Designing an antibody Fv against a HicA family toxin

The target is a bacterial addiction module toxin of the HicA family, possibly a single domain of it. Its sequence is: MWSQLKNLTADELISALLKDGWRPDEASKSAIRGYIKSGSPNVRVTIHYHPKKTFGPNLLKALLADIGWAINDLKRLKLIK

The binder is an antibody Fv with this starting sequence: VH: QVQLLESGAVLARPGTSVKISCKASGFTVSRFFMHWVKQRPGQGLEWIGGNFLPDNDPMYDPKFQGRVTITADTSTSTVFMELSSLRSEDTAVYYCARATERALAYWGQGTLVTVSS VL: DIQMTQSPSSLSASVGDRVTITCKASQDVSDELSWYQQKPEKAPKSLIYYATSLADGVPSRFSGSGSGTDYTLTISSLQPEDFATYYCLQMYYGLATFGGGTKVEIK

Here is the predicted structure of the unmutated complex.
């Protein structure tokens, strides 16, 4: 799982968020991008956007936890096989 | 609202083990990345380890490898740290923390462990 | 294993002074560096994450800067409540590492 994600970029992550029903937070700054998914409660995550930057393993784990994706979500969103 | 409540102070003898707890409220601990941090009296912060609980595959600092275990009980939303073969330098405050995309964003109040003869 | 060298280890300053604290990593940590404030008998409090981003509720007199191996925490106008010890943390690698801390004393 994690070996397939080591080259995940911010652009790919953002594309997956949009496919999963997250929407941009209109109050977000250009380099610090917020995304919100409606629910009980609403969940907000922040992506520090740099073109083509990948994520260190700890940041990626923490970020995916905040988003709420498990292995099956990652497969459905085509981030892993 | 996220809160982490740690277990009470412990007095332990050298050579024994201690298991301390960190009860989470406001989130389901099994979906998150939980860490433990040590601070000896008058000393700095020292990372012990973390467990990304969805995988349950923890990482430990080499100084603690072989003596520390970070686990969780999902039914009680509680994370544990067990430290074995206790020695005097293990006398410290132990903090649990939850990592987010904002690093170690949420902290427990700390648990004092005192190791004495 | 990555080393985090934080300096100075302590300093004394007056209210209103500009205070600068540095952390130097032995390897590139790619901005995945955070800063924490700890007051006596209290748990650490998050100040800065991702090198430059302010945590919620942190006063704007705190700022973070740097990249690569060299990172800086700045307090633009020191206040009496800023008496504390400050720590950097790298979490870019699988193992995380704190800096040694900087004790800030108010004159």
């Amino acid at each position: 799982m994690w070996s397939q994600l080591k080259n995940l970029t911010a652009d790919e992550l953002i594309s997956a968020l949009l496919k999963d029903g997250w929407r941009p937070d209109e109050a977000s700054k250009s380099a610090i991008r917020g995304y919100i998914k409606s629910g009980s409660p609403n969940v907000r995550v922040t992506i520090h956007y740099h073109p083509k930057k990948t994520f260190g393993p700890n940041l990626l784990k923490a970020l995916l936890a905040d988003i709420g994706w498990a292995i099956n979500d990652l497969k459905r969103l085509k981030l892993i096989k | 609202q996220v809160q982490l409540l740690e277990s009470g102070a412990v007095l332990a003898r050298p050579g024994t083990s201690v298991k301390i707890s960190c009860k989470a409220s406001g989130f389901t601990v099994s979906r998150f990345f939980m860490h433990w941090v040590k601070q000896r009296p008058g000393q700095g912060l020292e990372w012990i380890g973390g467990n990304f609980l969805p995988d349950n595959d923890p990482m430990y600092d080499p100084k603690f490898q072989g003596r520390v275990t970070i686990t969780a009980d999902t039914s009680t939303s509680t994370v544990f740290m067990e430290l074995s073969s206790l020695r005097s330098e293990d006398t410290a405050v132990y903090y649990c923390a939850r990592a987010t995309e904002r690093a170690l964003a949420y902290w427990g109040q700390g648990t004092l462990v005192t190791v004495s003869s | 294993d990555i080393q985090m060298t934080q300096s100075p280890s302590s300093l004394s300053a007056s209210v209103g002074d500009r205070v600068t604290i540095t952390c130097k990593a032995s390897q590139d940590v790619s901005d995945e560096l955070s800063w924490y404030q700890q007051k006596p008998e209290k748990a650490p409090k998050s100040l800065i994450y991702y090198a430059t981003s302010l945590a919620d509720g942190v006063p704007s007199r705190f700022s973070g800067s740097g990249s690569g191996t060299d990172y800086t925490l700045t307090i633009s106008s020191l206040q009496p409540e800023d008496f504390a010890t400050y720590y950097c943390l790298q979490m870019y690698y699988g193992l995380a590492t704190f800096g040694g801390g900087t004790k800030v004393e108010i004159k």

The site covers a helix running from Pro57 to Asp66, the loops on either side, the strand residues Thr46 and His48, and a patch around Trp2 and Ile71. Binder residues are labelled VH or VL, and unlabelled residues belong to the target. Numbering is sequential along each chain, not by an antibody scheme. All structures and binding outcomes here are computed predictions, with nothing measured in an assay. Each variant is built on and compared with the best design so far, called the template.

The first variant combines VH Phe32 to Tyr with VL Met91 to Asp. The phenylalanine rests on Ala65, while the methionine lies against Asn58 and hydrogen-bonds to it through the backbone. For this variant, the predicted affinity improves, and it becomes the template. The tyrosine still meets Ala65 and the aspartate keeps only the backbone bond, so the contacts neither explain the gain nor assign it to one substitution.

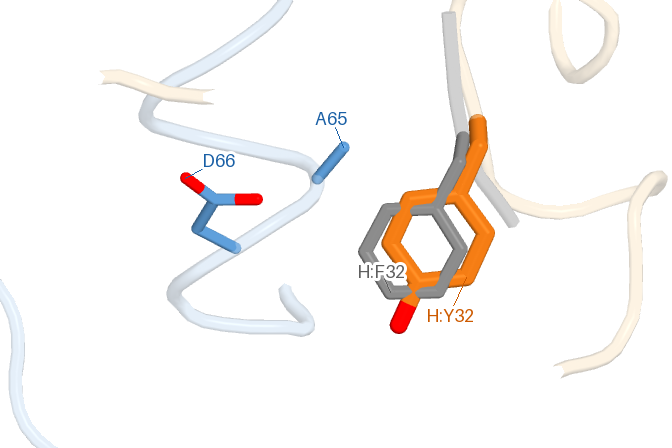
VH Phe32 to Tyr beside Ala65 and Asp66, with the old side chain gray, the new one orange and target residues blue. Dashes in these pictures mark polar contacts in a single prediction; only those that persist from model to model count as bonds in the text.

VH Asp55 to Leu replaces a residue that touches and hydrogen-bonds to Trp2. The effect on predicted binding is neutral, so the template stays. Leucine reaches Met1, Trp2 and Ile71, but VH Phe52 loses Trp2. The new nonpolar contacts may merely offset what is lost.

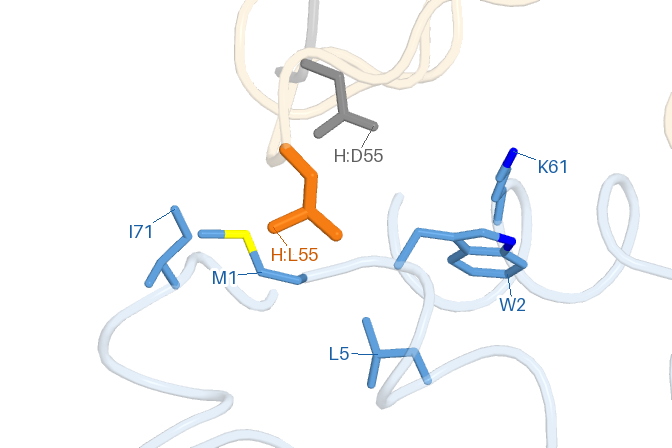
VH Asp55 to Leu near Met1, Trp2 and Ile71.

Consider VL Ser30 to Asp, at a serine that hydrogen-bonds to Lys53 through both side chain and backbone. It worsens predicted binding and is dropped. The aspartate and VL Glu32 form salt bridges with Lys53, while VL Asp31 loses its own. A third consecutive acid probably crowds the loop with charge, all competing for one lysine.

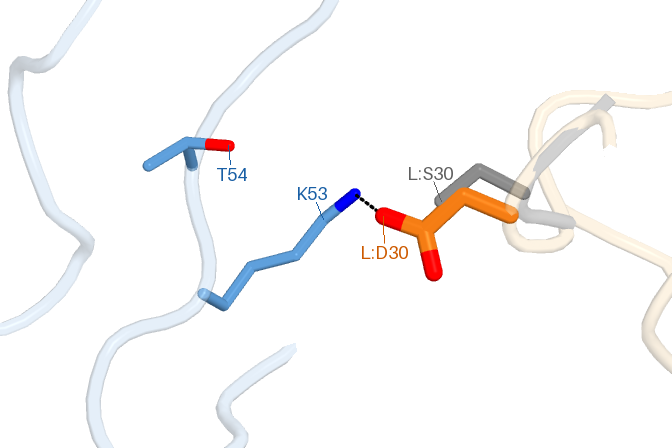
VL Ser30 to Asp beside Lys53 and Thr54.

VH Asp57 to Ile changes a residue with no steady target contact. There is reason to expect that it makes binding much weaker, and it is not kept. The model cannot place this Fv on the target reliably, so contacts offer no explanation. One possibility is that a beta-branched side chain disturbs CDR-H2.

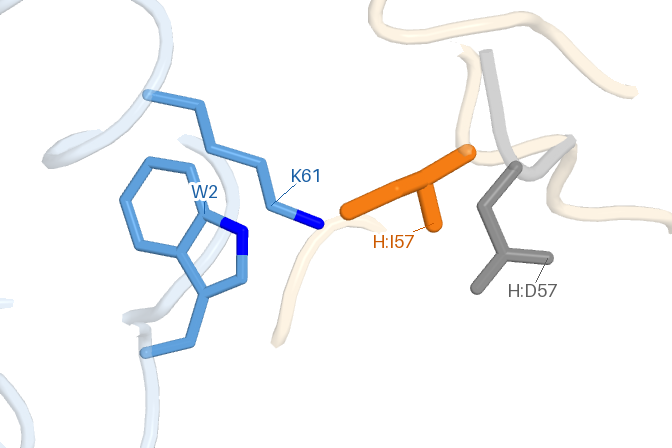
VH Asp57 to Ile, overlaid on the template's pose near Trp2 and Lys61.

The next variant pairs VH Asp57 to Ile with VL Ser30 to Asp, changing both the aspartate without a steady partner and the serine bonded to Lys53. The model says the pair greatly weakens the interface, and the template stands. Again no dependable binding pose emerges, as with the isoleucine alone.

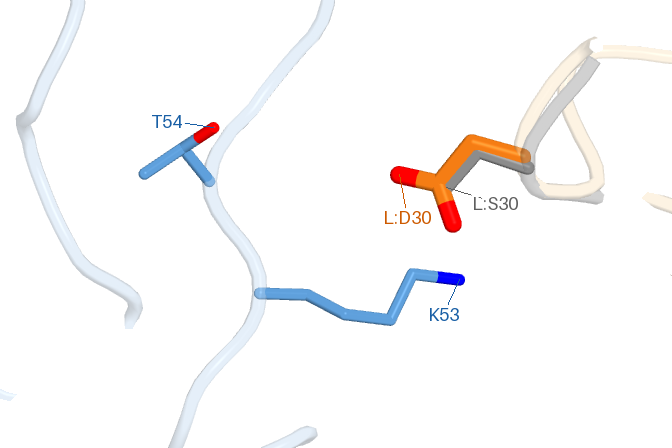
VL Ser30 to Asp, overlaid on the template's pose near Lys53 and Thr54.

VL Gly94 to Glu adds a side chain to a residue whose backbone hydrogen-bonds to Asn58. Predicted binding after this substitution is stronger, and the variant becomes the template. Glutamate keeps the bond and lies against Pro57, plausibly covering surface that glycine cannot reach. The VH contacts shift too: VH Phe33 gains Ala62, VH Phe52 gains Ala65, and the hydrogen bond to Trp2 passes from VH Asp55 to VH Asp57.

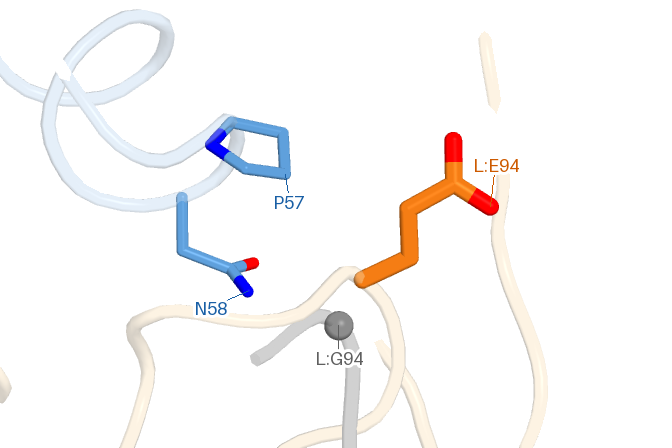
VL Gly94 to Glu beside Pro57 and Asn58.

VH Phe52 to Tyr comes together with VH Pro54 to Gly. The phenylalanine sits among Trp2, Lys61, Leu64 and Ala65, and the proline grazes Ala70. For this variant, the predicted affinity declines sharply, and neither change is kept. The tyrosine holds only Trp2, and the glycine has no lasting contact. An added hydroxyl in a mostly nonpolar patch, a more flexible loop, or both could be responsible.

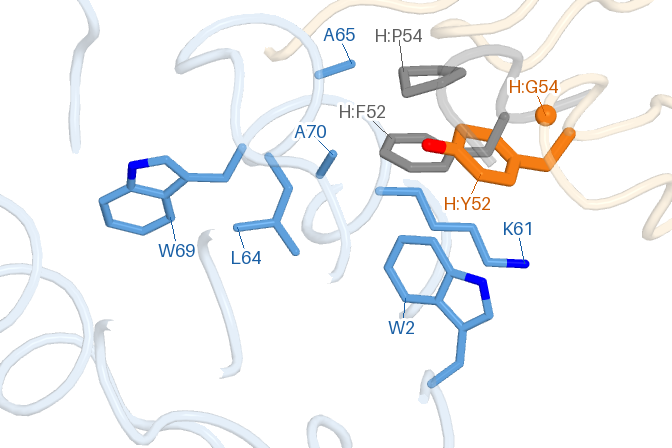
VH Phe52 to Tyr and VH Pro54 to Gly near Trp2, Lys61, Leu64, Ala65 and Ala70.

VH Arg31 to Lys and VH Tyr32 to Ser alter CDR-H1, where the arginine brushes Ala65 and Gly68 and the tyrosine rests on Ala65. The effect on predicted binding is favorable, and both enter the template. Lysine settles against Gly68, serine only skims Ala65, and VH Pro54 now meets Ala65 and Ala70, although hydrogen bonds to Asp66 and His48 are lost elsewhere. Less bulk may let the VH loops sit closer to the end of the helix, but neither substitution can be credited alone.

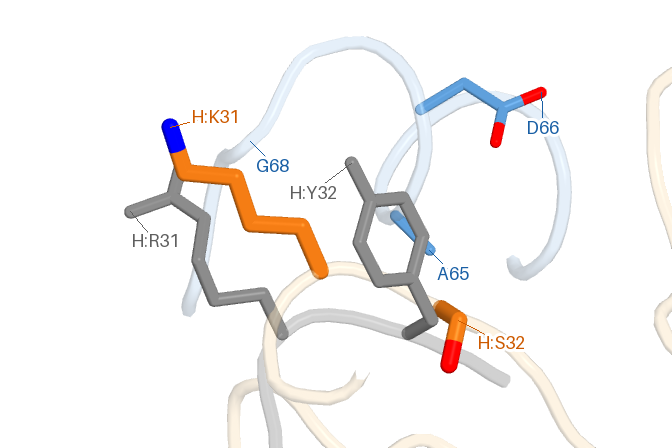
VH Arg31 to Lys and VH Tyr32 to Ser near Ala65, Asp66 and Gly68.

Consider VL Asp91 to Thr, where the aspartate touches Asn58 and bonds to it through the backbone. It tends to leave predicted binding alone, and the template is unchanged. Threonine still touches Asn58 and makes a main-chain hydrogen bond with Leu59, which suggests that the negative charge is dispensable.

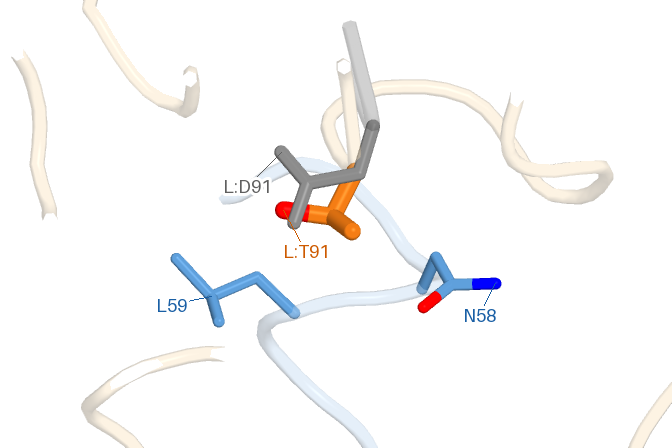
VL Asp91 to Thr beside Asn58 and Leu59.

VH Phe52 to Tyr is next paired with VL Glu94 to Tyr. The phenylalanine contacts Trp2, Lys61, Leu64 and Ala65, and the glutamate contacts Pro57 and Asn58. There is reason to expect weaker binding from this pair, so it is set aside. VH Tyr52 keeps its neighbors and adds a hydrogen bond to the Trp69 backbone, while VL Tyr94 keeps the Asn58 bond but loses Pro57. The cost could lie in that lost contact or in burying the VH hydroxyl.

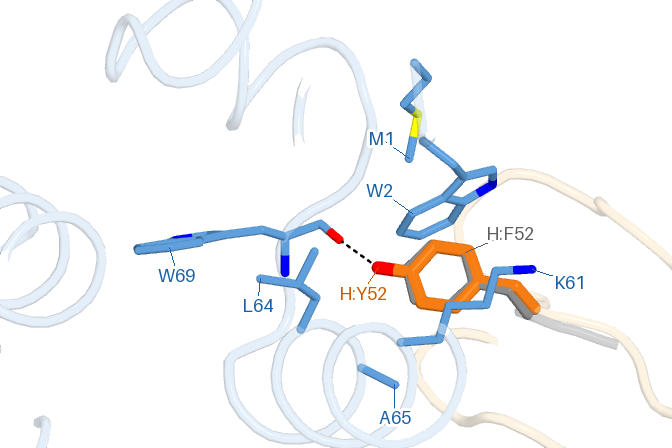
VH Phe52 to Tyr near Trp2, Lys61, Leu64, Ala65 and Trp69.

VL Tyr92 to Phe removes the hydroxyl from a residue lying against Gly56. The model says this leaves the interface about as strong, and the template keeps tyrosine. Phenylalanine covers Gly56 too, so the hydroxyl appears to add little.

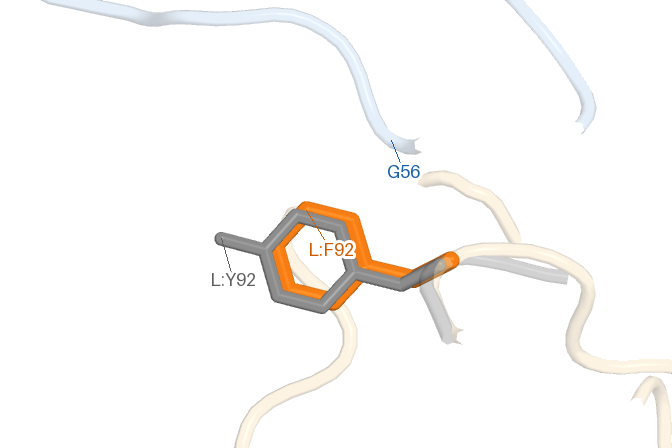
VL Tyr92 to Phe beside Gly56.

VH Asp55 to Tyr replaces a residue that now touches Ala70 and Ile71 and hydrogen-bonds to the Ile71 backbone. Predicted binding after the substitution is weaker, and aspartate stays. The ring spreads over Met1, Trp2, Ala70, Ile71 and Leu74, but the Ile71 bond goes, as do the VH Pro54 contacts and the salt bridge from VH Arg98 to Asp66. Its bulk probably pushes neighboring residues out of place.

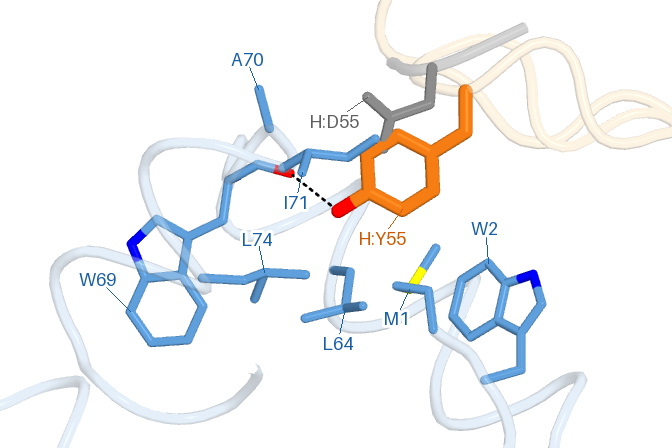
VH Asp55 to Tyr near Met1, Trp2, Ala70, Ile71 and Leu74.

VH Phe33 to Leu shrinks a side chain that lies along Asn58, Lys61 and Ala62. For this variant, the predicted affinity holds steady, and the template is retained. Leucine loses Asn58 but keeps Lys61 and Ala62, so an aliphatic side chain seems sufficient on this helix face.

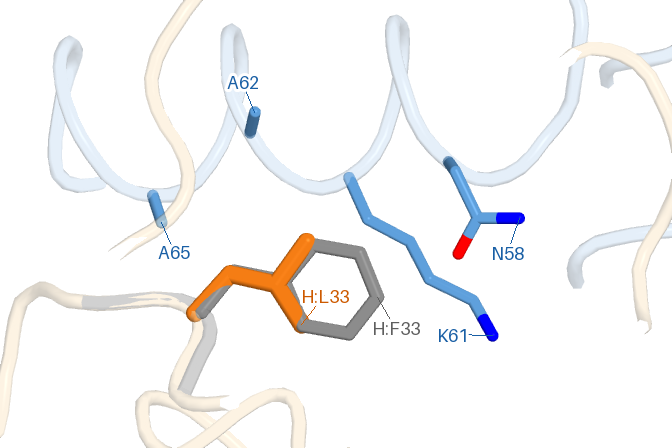
VH Phe33 to Leu beside Asn58, Lys61 and Ala62.

VH Asp57 to Leu changes the aspartate that now hydrogen-bonds to Trp2. The effect on predicted binding is neutral, and the substitution is not carried forward. Leucine leans on Trp2, apparently trading a polar contact for a comparable nonpolar one. The contrast with isoleucine may reflect side-chain branching or the different template.

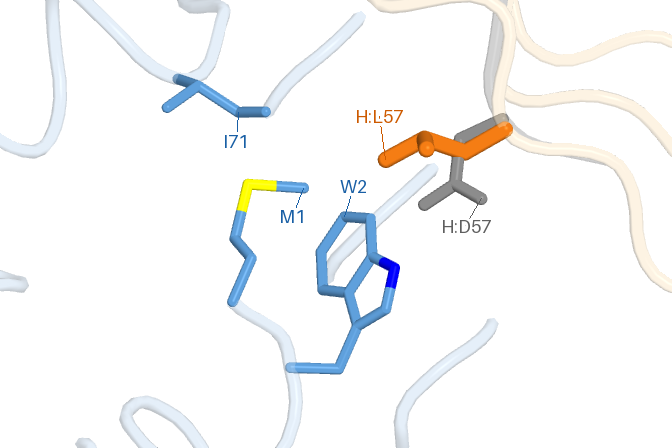
VH Asp57 to Leu near Met1, Trp2 and Ile71.

Consider VH Lys31 to Ile with VL Tyr92 to Thr, at residues resting on Gly68 and Gly56 respectively. The pair worsens predicted binding and is dropped. Isoleucine keeps Gly68, but threonine only grazes Gly56, Pro57 and Asn58, and VL Asp91 loses its backbone bond to Asn58. Losing a flat ring over glycine is a plausible cause, though neither substitution is tested alone.

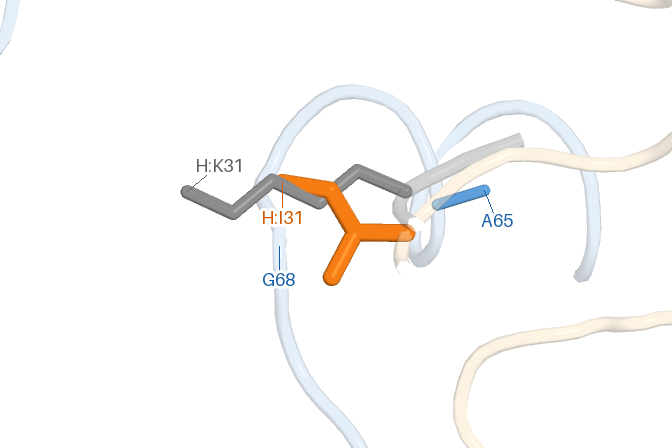
VH Lys31 to Ile near Ala65 and Gly68.

VL Tyr50 to Phe alters the ring that sits against His48. There is reason to expect that binding becomes neither stronger nor weaker, so the template stays. Phenylalanine touches His48, His50 and Lys53, and the Lys53 salt bridge moves from VL Asp31 to VL Glu32. The hydroxyl seems unnecessary.

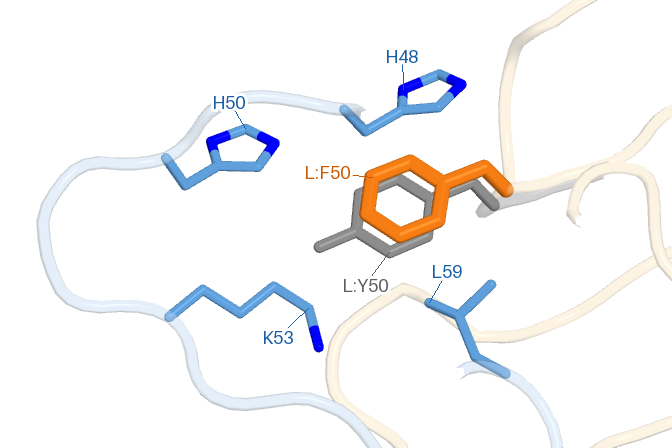
VL Tyr50 to Phe near His48, His50 and Lys53.

VH Phe52 to Ser is combined with VH Asp57 to Leu. The ring spans Trp2, Lys61, Leu64 and Ala65, and the aspartate bonds to Trp2. The model says this greatly weakens the interface, and the variant is discarded. Serine reaches only Lys61, leucine finds no steady partner, and VH Pro54 leaves Ala65 and Ala70. Since the leucine alone is neutral on this template, losing the ring is the likely cause.

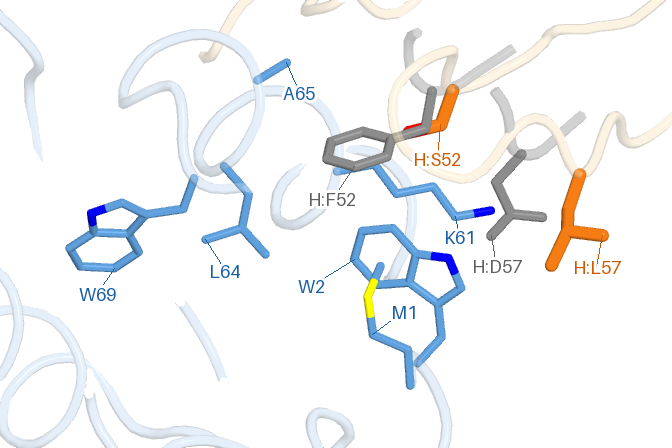
VH Phe52 to Ser and VH Asp57 to Leu near Trp2, Lys61, Leu64 and Ala65.

VL Tyr50 to Leu exchanges the ring against His48 for an aliphatic side chain. Predicted binding after this substitution is about the same, and the template is unchanged. Leucine still meets His48, and Lys53 again switches from VL Asp31 to VL Glu32. This position appears not to need an aromatic ring.

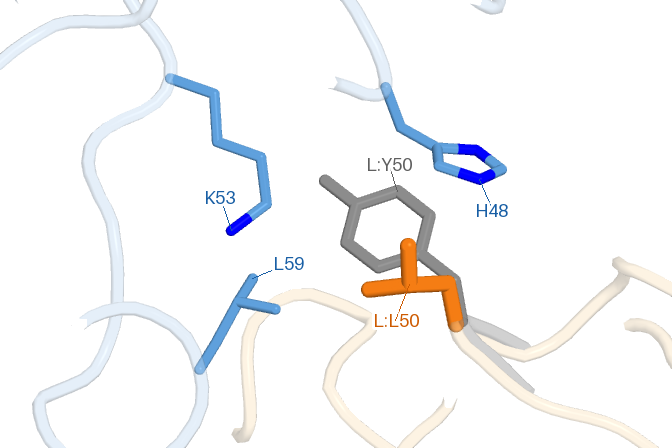
VL Tyr50 to Leu near His48, Lys53 and Leu59.

The best design overall carries VH Arg31 to Lys, VH Phe32 to Ser (by way of Tyr), VL Met91 to Asp and VL Gly94 to Glu. It is predicted to bind far better than the starting Fv, with a confidently modelled interface. Its sequence is: VH: QVQLLESGAVLARPGTSVKISCKASGFTVSKSFMHWVKQRPGQGLEWIGGNFLPDNDPMYDPKFQGRVTITADTSTSTVFMELSSLRSEDTAVYYCARATERALAYWGQGTLVTVSS VL: DIQMTQSPSSLSASVGDRVTITCKASQDVSDELSWYQQKPEKAPKSLIYYATSLADGVPSRFSGSGSGTDYTLTISSLQPEDFATYYCLQDYYELATFGGGTKVEIK

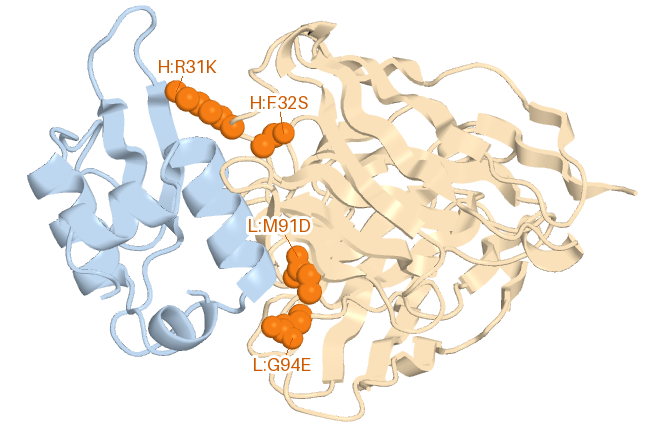
The whole final complex, with the target pale blue, the binder pale orange and side chains that differ from the start as orange spheres.

The predictions favor a binder that holds both ends of the target helix. At its beginning, the backbones of VL residues 91, 93 and 94 hydrogen-bond to Asn58, glutamate at VL 94 covers Pro57, and Tyr or Phe at VL 92 covers Gly56. Either Asp or Thr serves at VL 91. Farther along, the favored arrangement has phenylalanine at VH 52 between Trp2 and the helix, proline at VH 54, and lysine at VH 31 paired with a small serine at VH 32, while VH Arg98 forms a salt bridge with Asp66. VH 33 and VL 50 accept either a ring or leucine, and VH 55 and VH 57 accept aspartate or leucine.

The predictions disfavor another acid at VL 30 beside Lys53, a bulky ring at VH 55 and, on the template where it is tried, isoleucine at VH 57. Every variant that replaces VH Phe52, VL Glu94 or the ring at VL 92 is also predicted to bind worse, although each of those carries a second substitution.